# Antibody Fv candidates against an XRE-family HTH regulator from Sediminibacillus

The binder covered a mostly polar patch of the target, made of helix faces and the loops beside them. Arginines and acidic residues lay close together there, with a histidine, two glutamines and a few hydrophobic side chains among them. The target was a DNA-binding transcriptional regulator of the XRE family, or one domain of it, and the binder was an antibody Fv with a heavy and a light chain. Every structure and every outcome described here was computed; none was measured in the laboratory.

Target sequence: MITVAYQSRDVYFLKTFGSRLRQYRLHQRMTQEELAELAGFSRSYYTEIETGKRNISLLNIRRLAEALDIPVKDLFDFPFE

Starting design, heavy and light chains: VH: DVQLQESGPSLVKPSQTLSLTCSVTGDSKTIVVWSWIRKFPGNRLEYMGYVNLKGRTNYNPSLKSRISITRDTSKNQYYLDLNSVTTEDTATYYCANFAVWYWGQGTLVTVSA VL: DIVLTQSPATLSVTPGNSVSLSCRASQSVTNDLHWYQQKSHESPRLLIKAASTLQSGIPSRFSGSGSGTDFTLSINSVETEDFGMYFCQQHDTAWDTFGGGTKLEIK

Structure prediction before any mutation:
């Protein structure tokens, strides 16, 4: 197993994405388990995304947006430098 | 787009059950989450509760066991029942979806003898 | 529950003047704070989403600012159509709450 070391800006980006995803999930009144099931993920995999501990694939980001019924771009509507 | 319309009686007597229906139309393939909110005379808003896509409910503790939110997904309808009403339950009742930020038209329910 | 406190309760203004409405949260809501306008006999109308994002169809004289616990809705050069109730809304992990509202009325 290869462990990826993240720089501080990468950690910030992943946590901010996770926070935005959490907002959309709560707007749909879903638990993490409910959204994970809808998107085809395990709960633990989803929890790692929301807490900024997992860098996920572009296609998995699209699956999340589809499960939330939002445009993919909305998951990235946050500042990043 | 999603359209929301509340319906039900405009007058309910104390101790009876207030029953309202939220009818949903439009493109809502994965949007099956609906909230109920009421606005009292004097303009205070209260979040009453919701039912989500799995049928799981969550209710305002101030309403405790008086409230029930149910759904009929085959009719795209969502229901609010509030038991044992008093004049303090007089309000305009709204259904809403906060994923797409739509509110229903609202329906005024008056509780009086 | 996260308590939202809006001030002032009533704001009297002459059309053409600018105003600011306050919403304060009892704990941080990050930017998950939203502003609505509600006129008599109408449903609430979303003005500002996520503290500062002006919604489509809302005049540019409306703006929002703030994060964490302190939020402001600003109306530059108030017009007669702007009078009515304004309230804020937030999400937390399980439950939305609403501010008590600010009534904007003609002076």
């Amino acid at each position: 197993m290869i462990t990826v070391a993240y720089q501080s800006r990468d950690v910030y980006f992943l946590k901010t994405f996770g926070s935005r995803l959490r907002q959309y999930r709560l707007h749909q009144r879903m638990t993490q388990e409910e959204l994970a099931e809808l998107a085809g993920f395990s709960r633990s995999y989803y929890t790692e995304i929301e807490t900024g501990k997992r860098n996920i694939s572009l296609l998995n980001i699209r699956r999340l947006a589809e499960a939330l019924d939002i445009p993919v771009k909305d998951l990235f509507d946050f500042p990043f430098e | 787009d999603v359209q929301l319309q509340e319906s039900g009686p405009s007058l309910v007597k104390p101790s009876q059950t207030l029953s309202l229906t939220c009818s949903v139309t439009g493109d809502s393939k994965t949007i099956v989450v609906w909230s109920w909110i009421r606005k009292f005379p004097g303009n205070r808003l209260e979040y009453m509760g919701y039912v989500n896509l799995k049928g799981r409910t969550n209710y305002n503790p101030s309403l405790k066991s008086r409230i029930s939110i149910t759904r009929d997904t085959s009719k795209n309808q969502y229901y609010l029942d509030l038991n044992s009403v008093t004049t303090e339950d007089t309000a305009t009742y709204y259904c809403a979806n906060f994923a797409v930020w739509y509110w229903g038209q609202g329906t005024l329910v008056t509780v009086s003898a | 529950d996260i308590v939202l406190t809006q001030s002032p309760a009533t704001l009297s203004v002459t059309p053409g003047n600018s105003v600011s409405l306050s919403c304060r949260a009892s704990q941080s809501v990050t930017n998950d704070l939203h502003w609505y306008q509600q006129k008599s006999h109408e449903s609430p109308r979303l003005l500002i989403k996520a503290a500062s994002t002006l919604q489509s169809g809302i005049p540019s004289r409306f703006s929002g600012s703030g994060s964490g616990t302190d939020f402001t809705l600003s109306i530059n050069s108030v017009e007669t159509e702007d009078f009515g109730m304004y309230f804020c809304q937030q999400h937390d992990t399980a439950w939305d709450t609403f501010g008590g509202g600010t009534k904007l009325e003609i002076k």

Residues are numbered sequentially along each chain. On the target, the patch comprised R22, Q23, L26, H27, Q28, E34, E37 and L38 in helices, and R29, M30, T31 and D69 in loops. In the starting model, target R29 was surrounded by heavy V33, Y47, Y50, N52 and R56 and by light H91 and D96. Heavy R56 and K54 paired with target E34 and E37, heavy L53 lay against M30, and heavy A99 and W101 met Q28 and H27. Light T30, N31 and D32 reached Q23, and D32 also bonded to H27.

## 1. Heavy V33->E

The first candidate carried heavy V33->E, in CDR-H1, and was expected to hurt binding badly. The valine had packed on target Q28 and R29. With glutamate, the model gave no reliable placement, so there were no new contacts to interpret. A likely reason is that a charged side chain was a poor substitute for a small hydrophobic one in a packed spot, even with an arginine nearby. The starting design remained the best design so far.

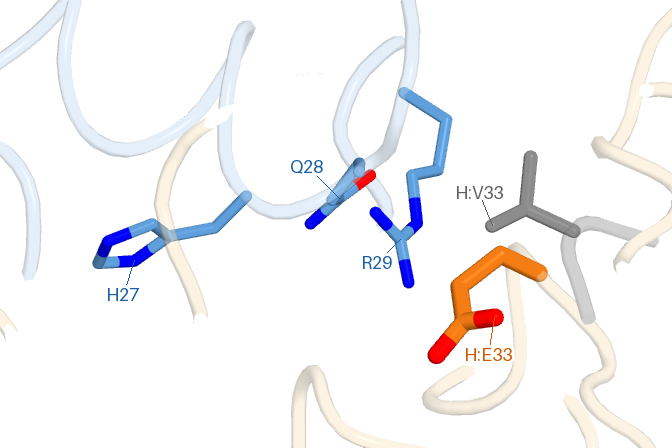
Heavy V33->E near target H27, Q28 and R29, with the old side chain in gray, the new one in orange and the target's residues in blue. These views use one predicted model apiece and draw its polar contacts as dashes; only those that persist from model to model count as bonds in the text.

## 2. Heavy I31->R with light D92->E

This candidate paired heavy I31->R in CDR-H1 with light D92->E in CDR-L3, and together they were expected to help. Heavy I31 had only grazed target Q28, and the new arginine made no more than marginal contact with L38 and D69. Light D92 had sat at the edge of R22 and L26; glutamate, longer by one carbon, formed a salt bridge with R22. Elsewhere, heavy Y47 gained packing on R29 while light D96 lost its salt bridge to that residue. The new charge pair is a plausible source of the gain, but the mutations were not tested apart. Both were carried forward in the new best design so far.

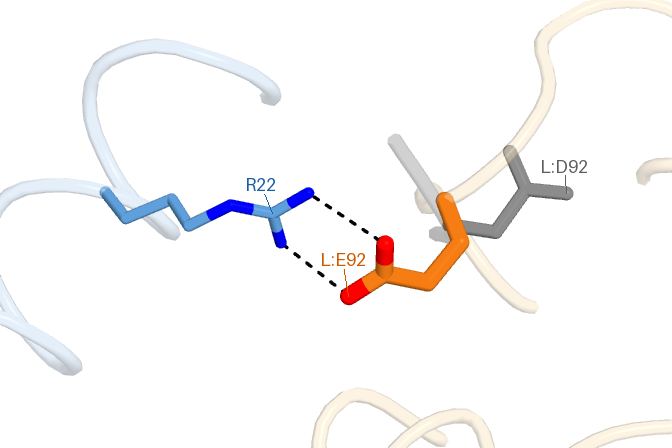
Light D92->E beside target R22.

## 3. Heavy Y50->F

Heavy Y50->F, in CDR-H2, was expected to make little difference. Tyrosine and phenylalanine both packed on target R29, although heavy Y47 lost its own packing there. The mutation removed only a hydroxyl, which had made no modelled hydrogen bond to the target, so the aromatic ring was probably the part that mattered. The best design so far kept its tyrosine.

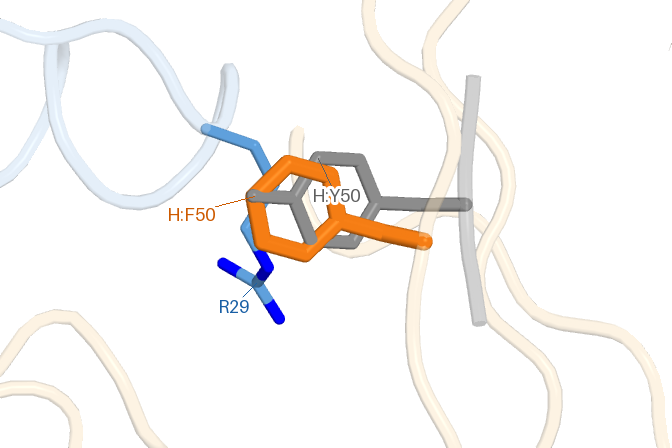
Heavy Y50->F against target R29.

## 4. Heavy V33->F

Position 33 of the heavy chain came up again, this time as V33->F, and the mutation was expected to hurt. The phenylalanine still packed on target Q28 and R29 and added H27. Around it, heavy R31 gained a hydrogen bond to the backbone of A67, light D32 packed on H27, and light K49 no longer sat near the like-charged R20. Against that, heavy Y47 lost its packing on R29 and light H91 its hydrogen bond to H27. The larger side chain may have disturbed its neighbors more than its added contact repaid. Valine stayed.

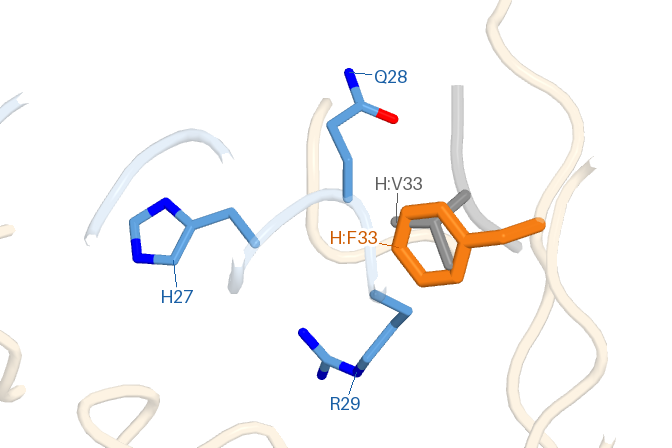
Heavy V33->F with target H27, Q28 and R29.

## 5. Heavy R56->K with light H91->E

Heavy R56->K, in CDR-H2, and light H91->E, in CDR-L3, were made together, and the pair was expected to hurt badly. Heavy R56 had hydrogen-bonded to the backbone of target R29 and both packed on and formed a salt bridge with E34. Light H91 had packed on and hydrogen-bonded to H27. Neither replacement was placed with confidence. Lysine kept the positive charge but not arginine's broad, flat head group, while glutamate turned an aromatic side chain into an acid; either change could have been costly, and this candidate could not separate them. Neither was kept.

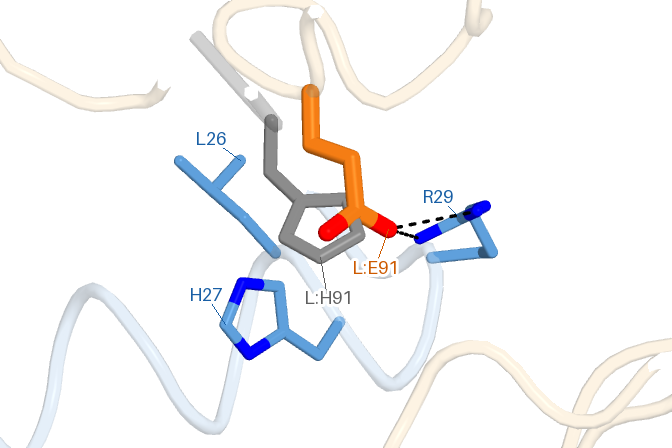
Light H91->E near target L26, H27 and R29.

## 6. Heavy R56->E with heavy A99->S

Here heavy R56->E was combined with heavy A99->S in CDR-H3, and the result was expected to hurt. Glutamate at 56 lost the arginine's bonds and sat close to the like-charged target E34. Serine at 99 did form a hydrogen bond to Q28 and packed on it, where alanine had only brushed H27 and R29. Heavy K54 gained a salt bridge with E34, light D96 gained one with R29, and the backbone of heavy R31 bonded to Q28. Yet heavy N52 lost its hydrogen bonds to E34 and to the backbone of R29, and heavy Y47 lost its packing on R29. Charge reversal opposite E34 is the likelier problem, though the serine's share remained unknown. The best design so far was unchanged.

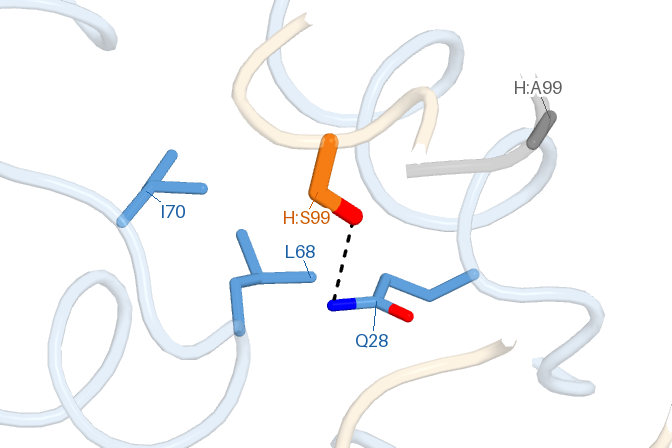
Heavy A99->S near target Q28, L68 and I70, with the old binder laid onto the new pose.

## 7. Heavy V33->I

A gentler change, heavy V33->I, was still expected to hurt. Isoleucine packed on target Q28 and R29 just as valine had. Light D96 regained a salt bridge with R29, but heavy Y47 lost its packing there and light H91 its hydrogen bond to H27. The contacts gave no clear verdict; one possibility is that even a single extra carbon was more than this spot easily held. Valine was retained.

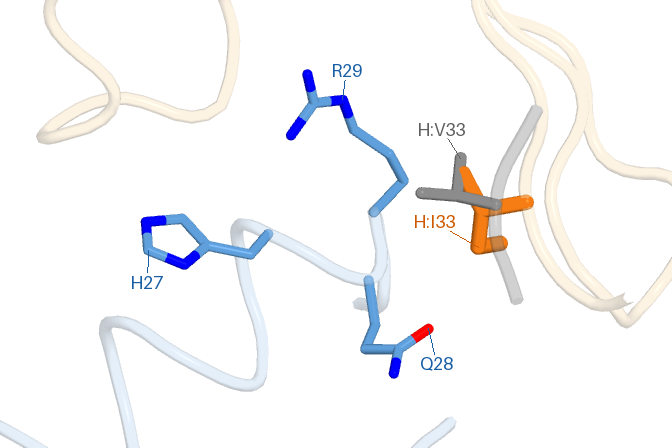
Heavy V33->I with target H27, Q28 and R29.

## 8. Heavy L53->F

Replacing a leucine in CDR-H2, heavy L53->F was expected to help. Leucine had packed on target M30 alone, whereas phenylalanine packed on M30, E34 and L38. Light H91 lost its hydrogen bond to H27 in the same model. The broader hydrophobic surface of the ring probably suited M30 and L38. Heavy F53 joined heavy R31 and light E92 in the best design so far.

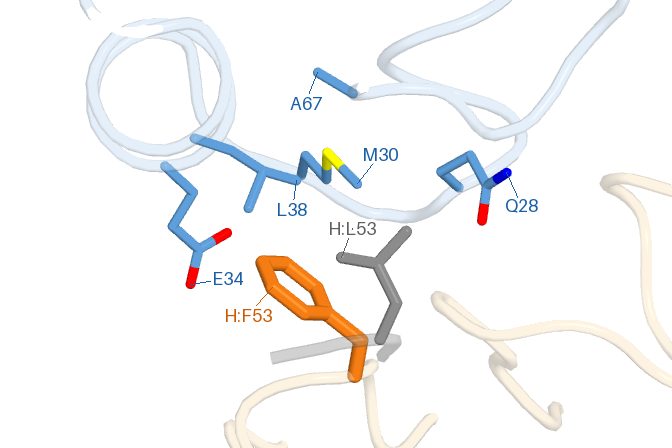
Heavy L53->F among target Q28, M30, E34, L38 and A67.

## 9. Heavy N52->Q

Heavy N52->Q, in CDR-H2, was expected to hurt badly, though it kept the same amide group. Glutamine still hydrogen-bonded to target E34 and to the backbone of R29, but no longer packed on R29. Two bonds to D69 appeared: one from heavy K29 to its backbone, the other from the backbone of heavy T30. The longer side chain may have fitted less neatly against R29, but the contacts alone hardly account for so large a drop. Asparagine stayed.

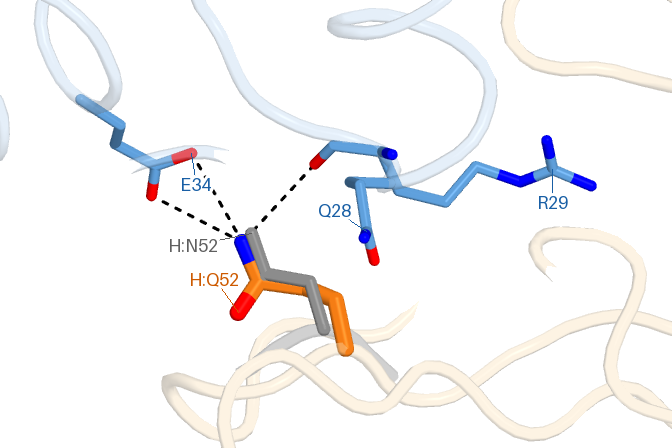
Heavy N52->Q near target Q28, R29 and E34.

## 10. Light H91->Y

With light H91->Y, in CDR-L3, the candidate was expected to hurt badly. In the best design so far, the histidine packed on target H27 and hydrogen-bonded to R29. Tyrosine kept the packing but lost that bond, and light D32 lost its hydrogen bond to H27. Tyrosine is aromatic too, but larger, and its size may have suited this crowded spot poorly. Histidine was kept.

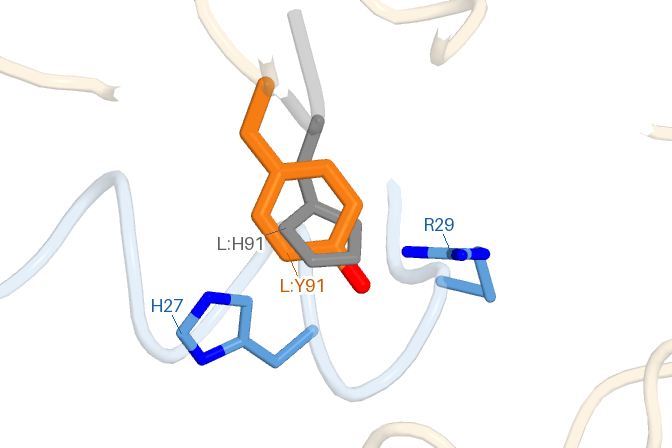
Light H91->Y with target H27 and R29.

## 11. Heavy R56->D

Heavy R56->D tested an acid at this position on its own, and it was expected to hurt badly. The arginine's salt bridge with target E34 and its hydrogen bond to the backbone of R29 both vanished, leaving aspartate near the like-charged E34. Heavy N52 also lost its packing on R29 and its bond to E34, and heavy K54 exchanged its salt bridge with E37 for one with E34. New backbone hydrogen bonds from heavy V33 to Q28 and heavy F98 to H27 did not make up for this. Repulsion between the two acids offers a simple explanation. Arginine remained.

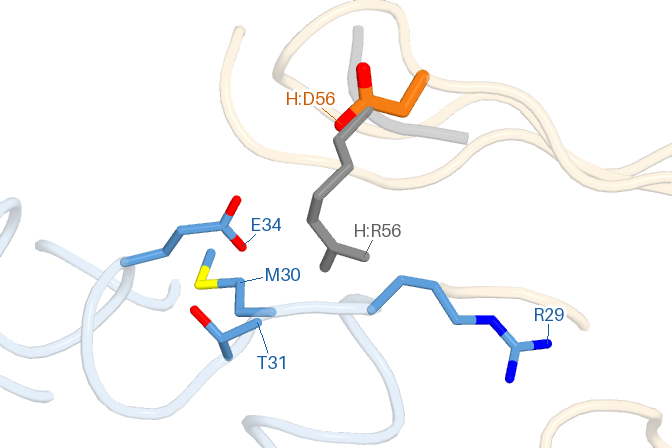
Heavy R56->D near target R29, M30, T31 and E34.

## 12. Light D32->H

Light D32->H, in CDR-L1, was expected to hurt. The aspartate had packed on target Q23 and hydrogen-bonded to H27; the new histidine kept only the packing. Heavy R31 picked up packing on A67. Losing an acidic partner for H27 is the probable cause. The best design so far kept its aspartate.

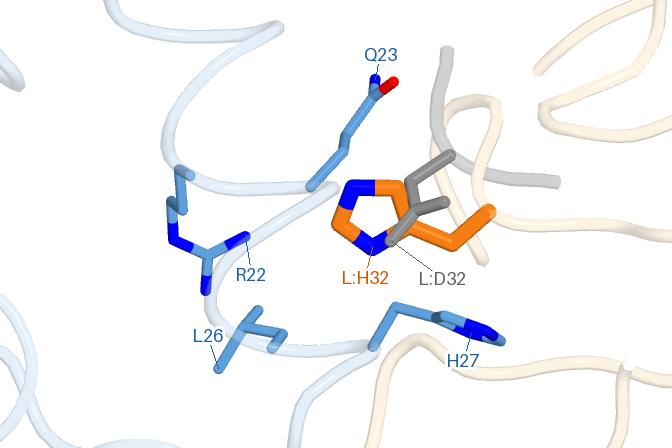
Light D32->H near target R22, Q23, L26 and H27.

## 13. Heavy V32->Q

Heavy V32->Q, in CDR-H1, was expected to help. Neither the valine nor the glutamine had a steady contact with the target, and the only listed change was that heavy K29 lost its packing on D69. The contacts therefore left the gain unexplained. Heavy Q32 was carried forward, alongside heavy R31, heavy F53 and light E92.

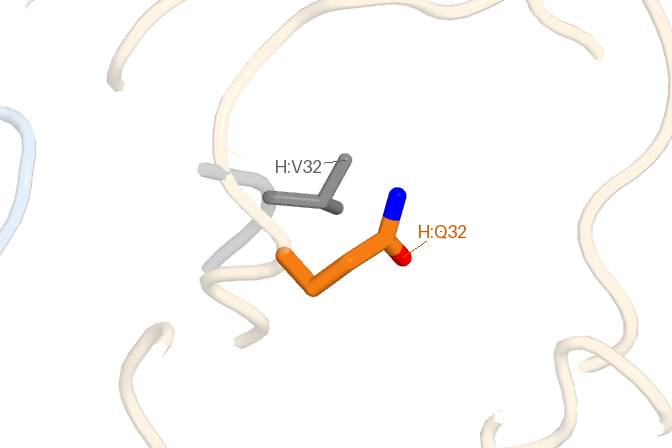
Heavy V32->Q, with no target residue close enough to be drawn.

## 14. Heavy S28->P

At the start of CDR-H1, heavy S28->P was expected to hurt. Neither side chain held a steady contact with the target, so the interface offered no explanation. Proline restricts the backbone, and that may have disturbed the loop. Serine stayed.

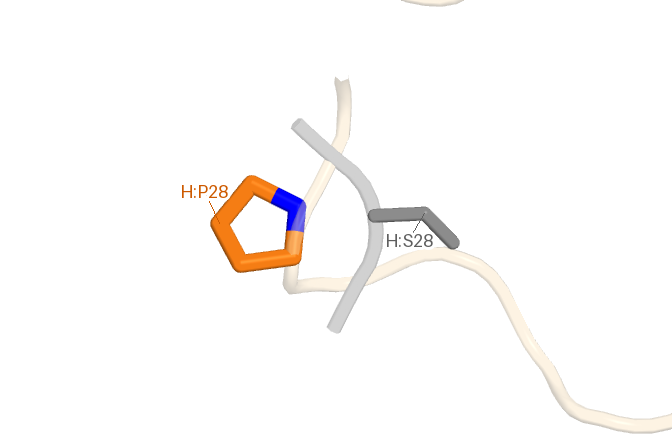
Heavy S28->P, with no target residue close enough to be drawn.

## 15. Light H91->Y, on the updated design

Light H91->Y was tried again, now alongside heavy Q32, and was once more expected to hurt, though less severely than before. This time tyrosine packed on both target H27 and R29 and kept the hydrogen bond to R29, while heavy R31 gained one to Q28. On contacts alone it looked at least equal to histidine, so the lost bonds seen earlier could not be the whole story. The larger side chain remained a possible cause, not a demonstrated one. Histidine was kept again.

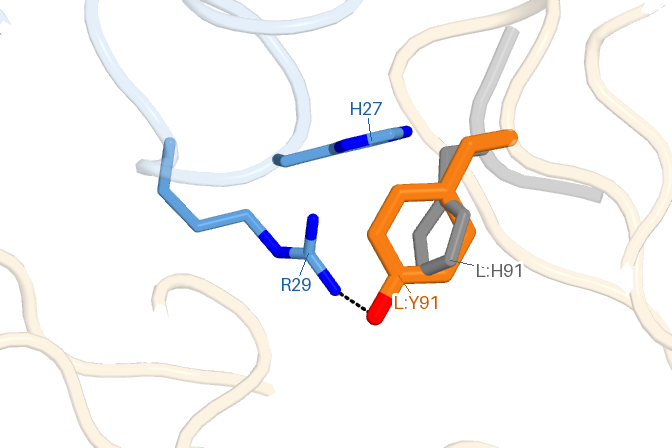
Light H91->Y in the updated design, with target H27 and R29.

## 16. Heavy F98->M

Heavy F98->M, in CDR-H3, was expected to hurt. Phenylalanine had only skimmed target H27 and R29, whereas methionine packed on R29. The added contact did not explain the loss. Exchanging a rigid ring for a flexible chain may have unsettled the loop itself. The phenylalanine stayed.

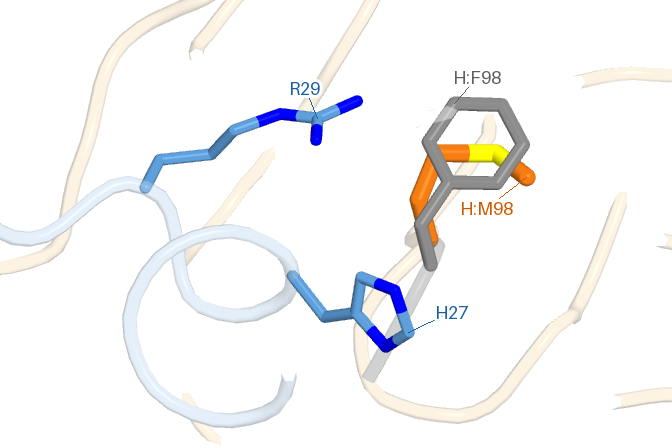
Heavy F98->M near target H27 and R29.

## 17. Heavy Y50->A with light E92->R

This candidate joined heavy Y50->A to light E92->R, and the pair was expected to hurt badly. Heavy Y50 had packed on target R29, and light E92 had formed a salt bridge with R22. Neither new side chain was placed reliably. Alanine removed the ring, and arginine put a positive charge where an acid had faced R22; both are plausible faults, but their shares could not be separated. The best design so far stood.

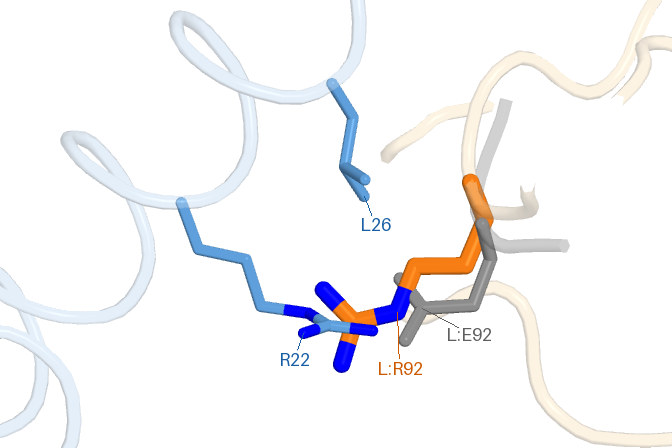
Light E92->R near target R22 and L26, with the variant laid onto the earlier design's pose.

## Final design

The overall best was the design reached with heavy V32->Q. It differed from the start by heavy I31->R, V32->Q and L53->F and light D92->E, and it was expected to bind far better than the starting design. Its interface was modelled with confidence, and light D96 once again formed a salt bridge with target R29.

Final design, heavy and light chains: VH: DVQLQESGPSLVKPSQTLSLTCSVTGDSKTRQVWSWIRKFPGNRLEYMGYVNFKGRTNYNPSLKSRISITRDTSKNQYYLDLNSVTTEDTATYYCANFAVWYWGQGTLVTVSA VL: DIVLTQSPATLSVTPGNSVSLSCRASQSVTNDLHWYQQKSHESPRLLIKAASTLQSGIPSRFSGSGSGTDFTLSINSVETEDFGMYFCQQHETAWDTFGGGTKLEIK

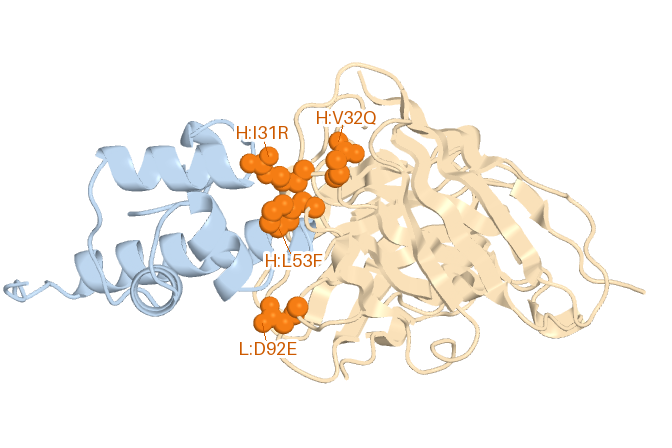
The whole final complex, with the target in pale blue, the binder in pale orange and the side chains that differ from the start as orange spheres.

## What this target wants from a binder

The predictions favored a binder that surrounded target R29 and matched the charges around it. Heavy position 33 called for a small hydrophobic side chain: valine was preferred to isoleucine, phenylalanine and glutamate. At heavy 50 an aromatic ring seemed sufficient, since phenylalanine performed about as well as tyrosine; alanine appeared only in a poor pair. Heavy 52 favored asparagine over the longer glutamine.

Opposite target E34, heavy 56 needed a positive charge. Aspartate alone was expected to hurt badly, and glutamate fared poorly in a pair. Arginine was the safe choice, because lysine was never tested by itself. Heavy 53 favored a broad aromatic side chain over M30 and L38.

On the light chain, position 32 favored an acid that could bond to target H27, and position 91 favored histidine over tyrosine in two backgrounds. An acid at light 92 matched R22, with glutamate reaching it in the model, although its benefit was never separated from that of heavy R31.

The things to avoid were acids facing E34, extra bulk at heavy 33, and the assumption that more contacts mean a better binder. Several candidates gained contacts and were still expected to hurt, while heavy V32->Q was expected to help without touching the target. Outside the direct interface, the predictions also favored leaving heavy S28 and F98 alone.